How does a binder grip a surface that mixes aromatic rings, charged side chains and backbone groups? It has to cover the rings while giving any polar atoms it buries a substitute for water. That is the problem posed by this site on a replication initiation protein from Gammaproteobacteria, where a helix leads through a short loop into β-strands.

The target sequence: MQPYLVHLNQRFTTYELKRIADLTSTHSIRLFELLQQFRSTGFYRVSVAEFRELLELGPSYERYSNLKLKVIDPAIAELREKSGLLVELKTEKKGRAINRLTFTFRDDDQMK

The starting binder, a nanobody: EVQLVESGGGLVQAGGSLRLSCVASGITVSENILAWYRQPPGNERDWVATIWEDEARYADSVKGRFTVSRDNAKNTLYLQMNSLEPEDTATYYCWDQDNEIWGQGTLVTVSS

Predicted starting complex, target first:
Amino acid sequence: MQPYLVHLNQRFTTYELKRIADLTSTHSIRLFELLQQFRSTGFYRVSVAEFRELLELGPSYERYSNLKLKVIDPAIAELREKSGLLVELKTEKKGRAINRLTFTFRDDDQMK
Amino acid sequence: EVQLVESGGGLVQAGGSLRLSCVASGITVSENILAWYRQPPGNERDWVATIWEDEARYADSVKGRFTVSRDNAKNTLYLQMNSLEPEDTATYYCWDQDNEIWGQGTLVTVSS
């Protein structure tokens, strides 16, 4: 299953813990955790199916438009506003369905 | 089978330049998130640079001195290292983030 919450504090510095302290959405916190595994490179690629599993999403987000509108976009906005993390999303299709997500991210220098 | 083979390392005097190559097979360098890491003697691997599509990112310690690039026709990733300093001495590794595969490394020694 998912031990991510058990290991949260073990993976973050004091600075990173301050950055998540103001986050209110579980989706924002989980997205932050996923992105910080690749904080060095600044790129995170994941299939839509795996992304839903990692965020423990229920079937109400099966349609990608709902996933983007209700989960991804709000999480990106909260990370920018409250954690100083600038995140952009690019998608790839397989056939007519979006099947892979690439997040690019970097620290917001304006939040110094 | 994914393989990454680095070359181009060697001994160089401070202020000098080297270009490292990473020849890939089993992937297409234009499609994957690819990075350079380095491991100084007795230390952990440190991130150096990443390239994906038209975006390149660099560690602060190498910005302005190192350039990552690729040649899609040769399926090869490059690291151009200029203004080398003794602190750049390390084994340099190519890394494919999508498959989590490392090359064997190539040693760079910068003498004063």

Numbering runs sequentially along each chain, with no antibody scheme. All structures and outcomes here are computed, by predicting each complex and assessing its interface, and none is measured.

At the start, the binder's I33, T50, W52, E55 and R57 gather around target F43, while its Q97 and R57 hydrogen-bond to the target backbone. Each variant is made from, and compared with, the best design so far, called the parent.

## I33V

What happens when the binder's I33, in CDR1, loses one carbon? The variant is predicted to bind more weakly. Valine still lies against target F43 and also meets target R45, and the binder's W95 gains contact with target F38. However, the binder's E53 now sits near target E92, and repulsion between these acids may offset the gains.

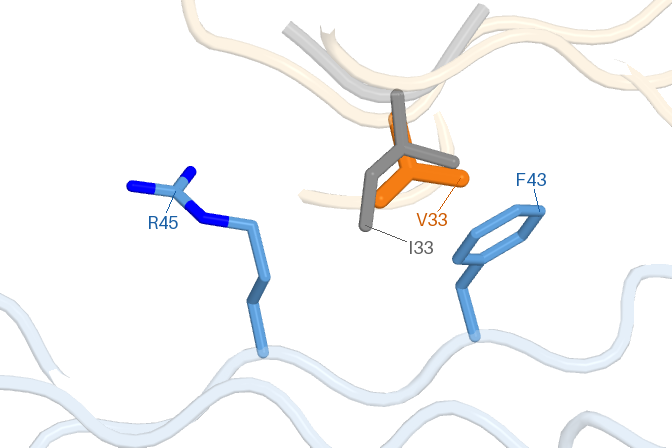
I33V beside target F43 and R45, with the old side chain gray, the new one orange and target residues blue. The close-ups each come from a single predicted structure, whose polar contacts are dashed; the text follows the consensus of the predictions, so the two can differ.

## E31L+W52D+E55N

How do E31L in CDR1 and W52D and E55N in CDR2 fare together? They underperform badly in silico, and the binder cannot be placed reliably. In the parent, E31 makes a backbone hydrogen bond to target R45, E55 touches target F43, and W52 covers target F43, K90, T102 and T104. Trading that broad ring for a small acid is a plausible cause, but the edits cannot be separated.

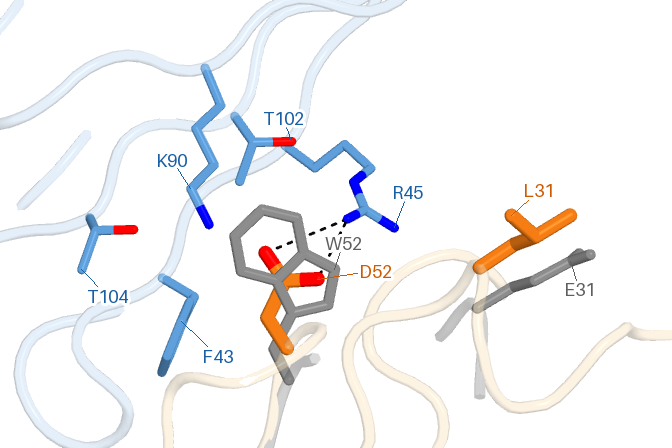
W52D and E31L with target F43, R45, K90, T102 and T104.

## I33L

Can leucine stand in for its isomer at binder position 33? Predicted binding is far weaker, with no dependable arrangement of the complex. The two residues have the same volume but branch at different carbons, which suggests that the contact with target F43 depends on shape.

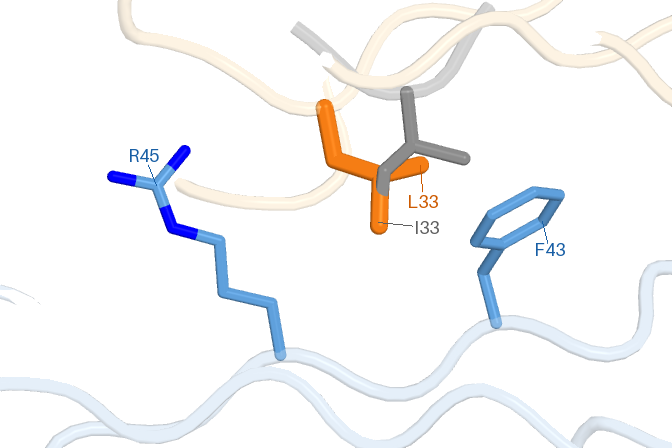
I33L near target F43 and R45.

## R57Y

What does tyrosine do in place of R57 in CDR2? It underperforms by a wide margin in silico, leaving the binding geometry uncertain. Arginine both rests on target F43 and hydrogen-bonds to the backbone of target F105, and a stiffer aromatic side chain probably cannot do both.

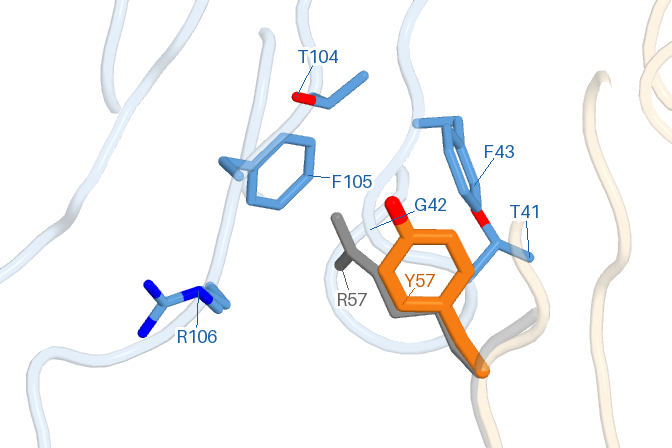
R57Y laid onto the parent's pose, near target F43, T104, F105 and R106.

## N32Y

And a tyrosine for N32 in CDR1? This variant is predicted to bind far more weakly. Like asparagine, tyrosine only grazes target R45, while the binder's I33 and W95 gain packing on target R45 and F38, respectively. These contacts do not explain the loss.

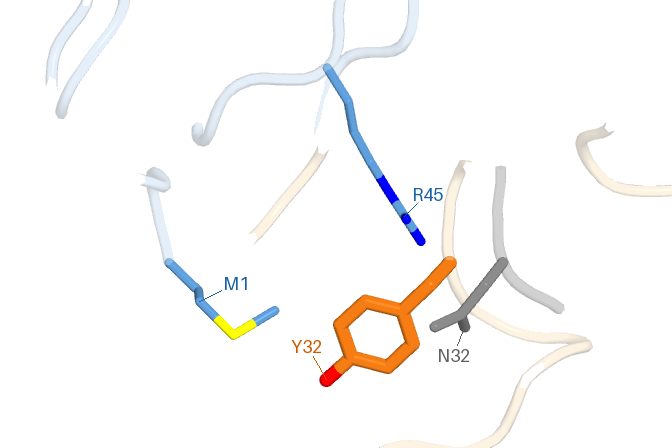
N32Y with target M1 and R45.

## T50S

What comes of removing a methyl group from T50 in CDR2? The variant is predicted to bind more tightly and becomes the parent. Serine keeps threonine's packing against target T41 and F43 and adds a hydrogen bond to the backbone of that T41. Without the methyl, the hydroxyl may be freer to turn toward its partner.

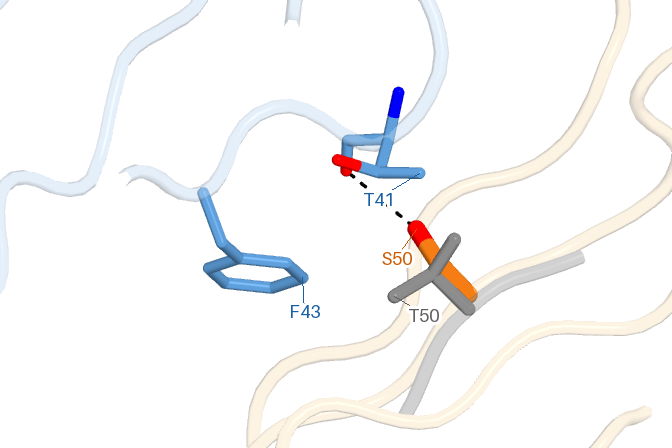
T50S beside target T41 and F43.

## W52F

How does phenylalanine compare with the binder's W52? Predicted binding is about the same, and the parent stays. The smaller ring keeps contact with target F43, R45 and T102 but gives up target K90 and T104, so tryptophan's extra reach appears dispensable.

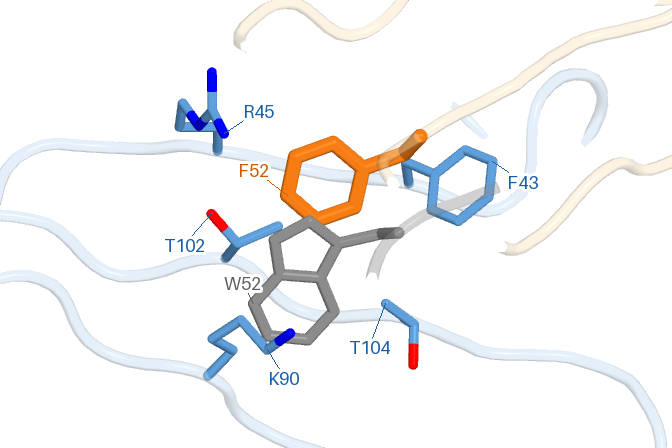
W52F with target F43, R45, K90, T102 and T104.

## N32Q

Does lengthening the binder's N32 to glutamine matter? It makes little difference in silico and is not kept. Either amide just brushes target R45, so the extra length finds no new partner. The binder's R57 comes near the similarly charged target R106, without an evident net cost.

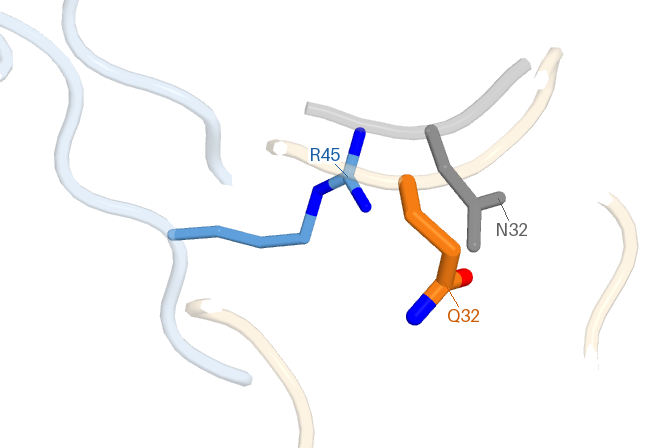
N32Q near target R45.

## Q97V

What if Q97, in CDR3, becomes valine? The variant is predicted to bind much more weakly, and no trustworthy placement emerges. Glutamine leans on target F38 and hydrogen-bonds to target T41 and the backbone of target F43. Valine's short, nonpolar side chain can form neither bond, which likely removes an anchor.

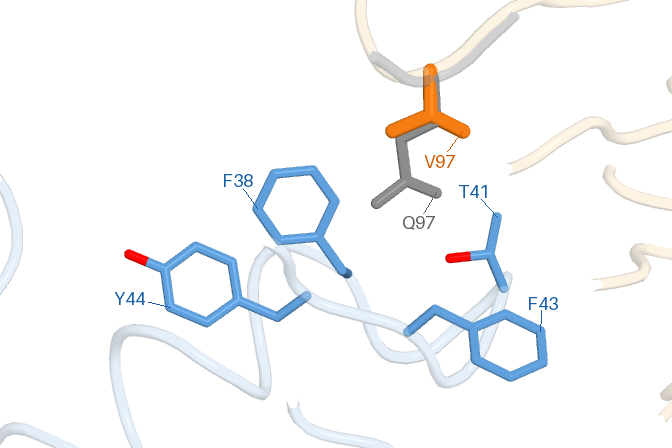
Q97V laid onto the parent's pose, with target F38, T41, F43 and Y44.

## A35R+I51L+R57K

What follows from A35R in CDR1 with I51L and R57K in CDR2? The trio underperforms heavily in silico, and the binder docks differently. Where A35 skimmed target T41, arginine forms a salt bridge with target E50 and a hydrogen bond to the backbone of target R45. Binder position 51 loses its faint touch on target F43. K57 leaves target F43 and F105 for target E53 and L54, and pairs with target E56. New salt bridges apparently do not make up for the original fit, though no single edit can be blamed.

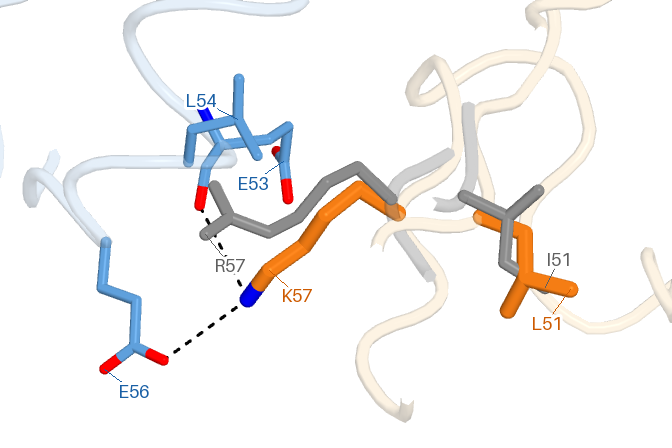
R57K and I51L, with the old binder laid onto the new pose, near target E53, L54 and E56.

## S50I

How does isoleucine serve in place of the binder's S50? Binding is predicted to be far weaker, and the complex is poorly defined. Isoleucine has no hydroxyl to offer the backbone of target T41, and its bulk may crowd target F43.

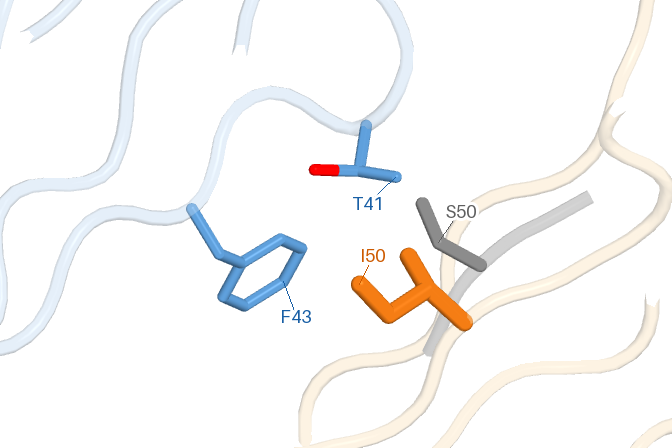
S50I beside target T41 and F43.

## S50G

What about glycine at the same position? It also underperforms greatly in silico. The hydrogen bond and packing with target T41 vanish, leaving only a glancing contact with target F43. The position seems to need a side chain that is both small and polar.

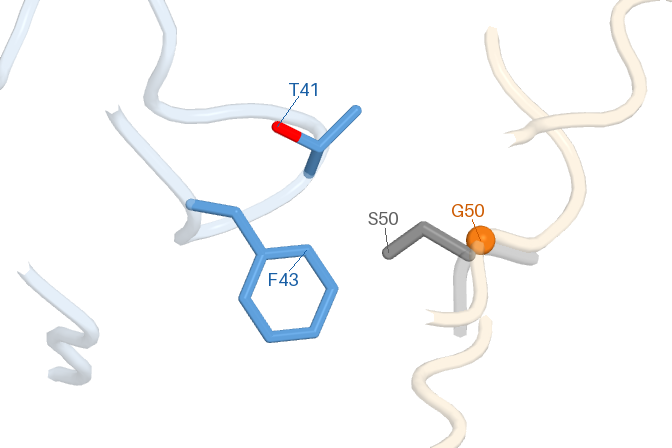
S50G beside target T41 and F43.

## I33P+R57E+Q97F

What happens when I33P, R57E and Q97F alter all three CDRs at once? The variant is predicted to bind far more weakly and has no reliable orientation. All three original residues contact target F43. Proline constrains the backbone, glutamate reverses a charge, and phenylalanine removes a hydrogen-bonding amide, so any of them could contribute.

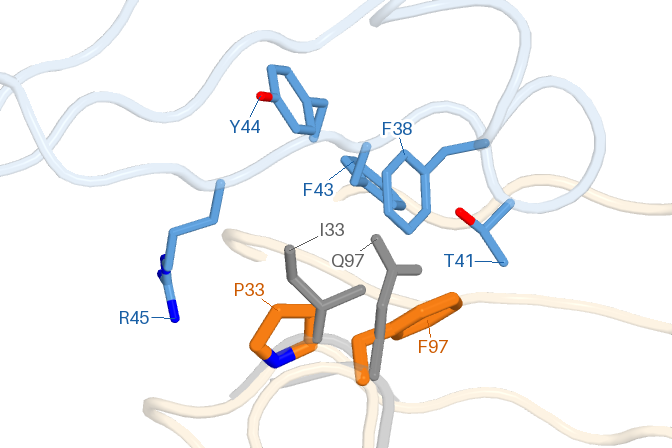
Q97F and I33P laid onto the parent's pose, with target F38, T41, F43, Y44 and R45.

## E55P

How does proline fare in place of E55 in CDR2? It underperforms the parent in silico. Glutamate lies against target F43, whereas proline makes no lasting contact with the target. The lost packing, or a stiffened loop, may account for the decline.

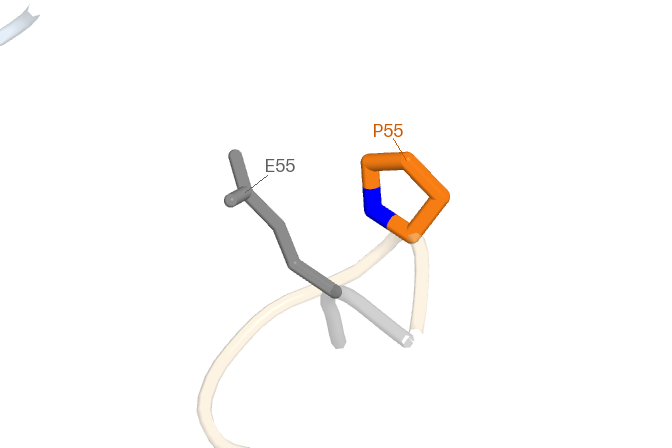
E55P, with the old binder laid onto the new pose and no target residue close enough to draw.

## W52F+A56I+E100N

What if W52F returns, joined by A56I in CDR2 and E100N in CDR3? The combination outperforms the parent in silico, and all three edits are carried forward. F52 again covers target F43, R45 and T102, and the binder's W95 gains packing on target F38. Binder positions 56 and 100 have no persistent target contact before or after. Since W52F alone is neutral, the gain presumably involves one or both of the other edits acting indirectly.

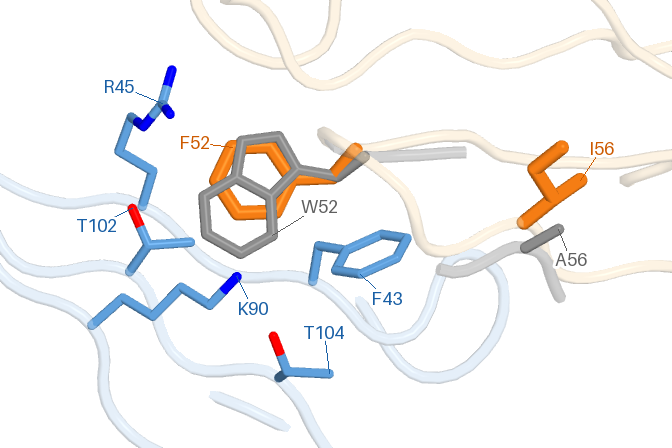
W52F and A56I with target F43, R45, K90, T102 and T104.

## I33T

Can threonine, branched like isoleucine, take over binder position 33? The variant is predicted to bind far more weakly. Threonine still touches target F43, and the binder's Q97 adds packing on target T41. The cost may lie in the quality of the contact, with a smaller, polar side chain now facing the ring.

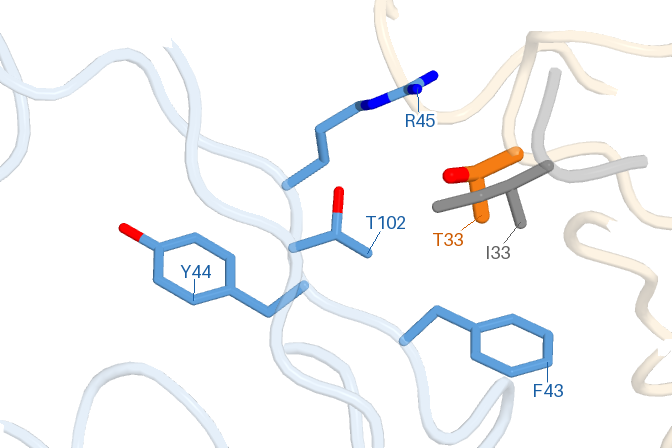
I33T with target F43, Y44, R45 and T102.

## I33M

What does the longer methionine do there? It underperforms in silico. It reaches beyond target F43 to target Y44 and R45, but the binder's F52 and D98 both lose their packing on that arginine. One residue's added contacts seem to come at its neighbours' expense.

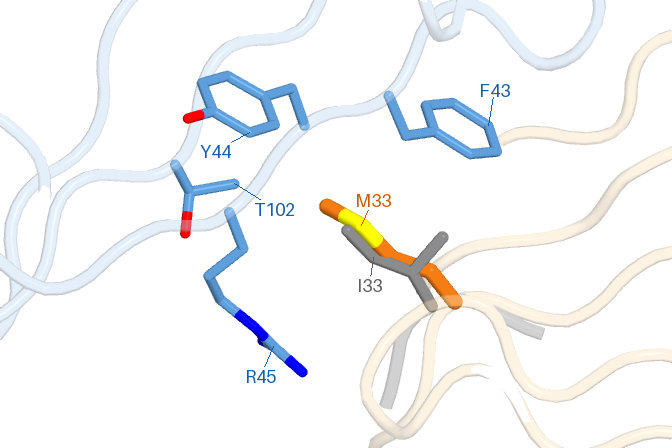
I33M with target F43, Y44, R45 and T102.

## R57P

What is the effect of proline in place of the binder's R57? Predicted binding is weaker. Proline still meets target F43 but loses the contact with target G42 and the hydrogen bond to the backbone of target F105. The binder's E55 also comes near another acid, target E88. Together these probably outweigh new packing between the binder's Q97 and target T41.

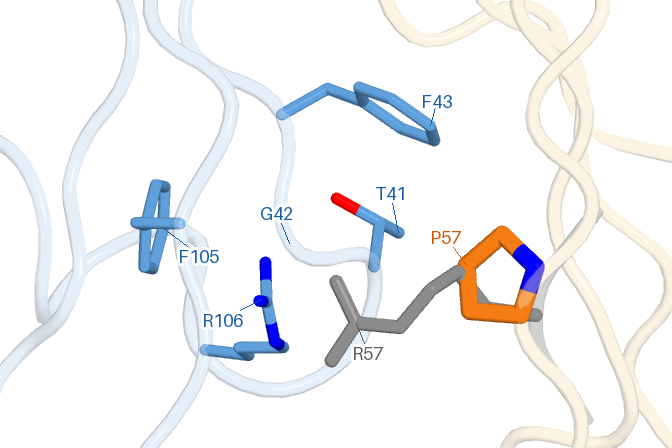
R57P with target T41, G42, F43, F105 and R106.

## E55D

What happens when the binder's E55 is shortened to aspartate? The variant is predicted to bind more tightly, and the edit is kept. Both acids rest against target F43, so the contacts do not explain the gain. A shorter side chain may simply have less freedom to lose on binding.

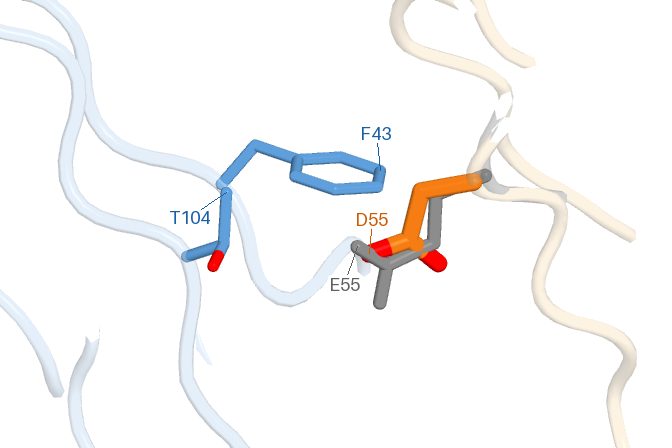
E55D beside target F43 and T104.

## What the target wants

The best design carries T50S+W52F+E55D+A56I+E100N. It far outperforms the start in silico, and its interface is predicted with confidence.

Its sequence: EVQLVESGGGLVQAGGSLRLSCVASGITVSENILAWYRQPPGNERDWVASIFEDDIRYADSVKGRFTVSRDNAKNTLYLQMNSLEPEDTATYYCWDQDNNIWGQGTLVTVSS

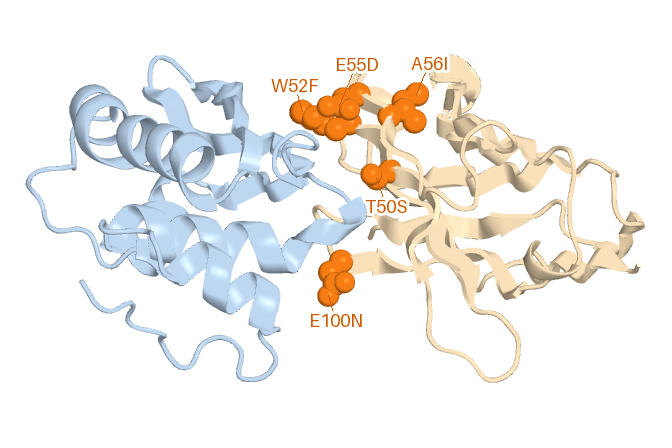
The whole final complex, with the target pale blue, the binder pale orange and side chains that differ from the start as orange spheres.

The predictions favor a binder that closely surrounds target F43, with isoleucine at position 33, an aromatic ring at 52 and aspartate at 55. Around that packing, they favor side chains that hydrogen-bond to the target backbone: serine at 50 to target T41, arginine at 57 to target F105, and glutamine at 97 to target F43. The binder's I56 and N100 are favored only as part of a combination.

The modelled interface also includes the binder's W47 and W95 against the target helix, and salt bridges from its E53 and D98 to target K90 and R45, respectively. No variant tests these positions.

The predictions disfavor even close substitutes for the binder's I33, tyrosine at 32, isoleucine or glycine at 50, proline at 55, and replacements that forfeit the hydrogen bonds of R57 or Q97. Added contacts alone are a poor guide here, since several variants gain them and are still predicted to bind more weakly.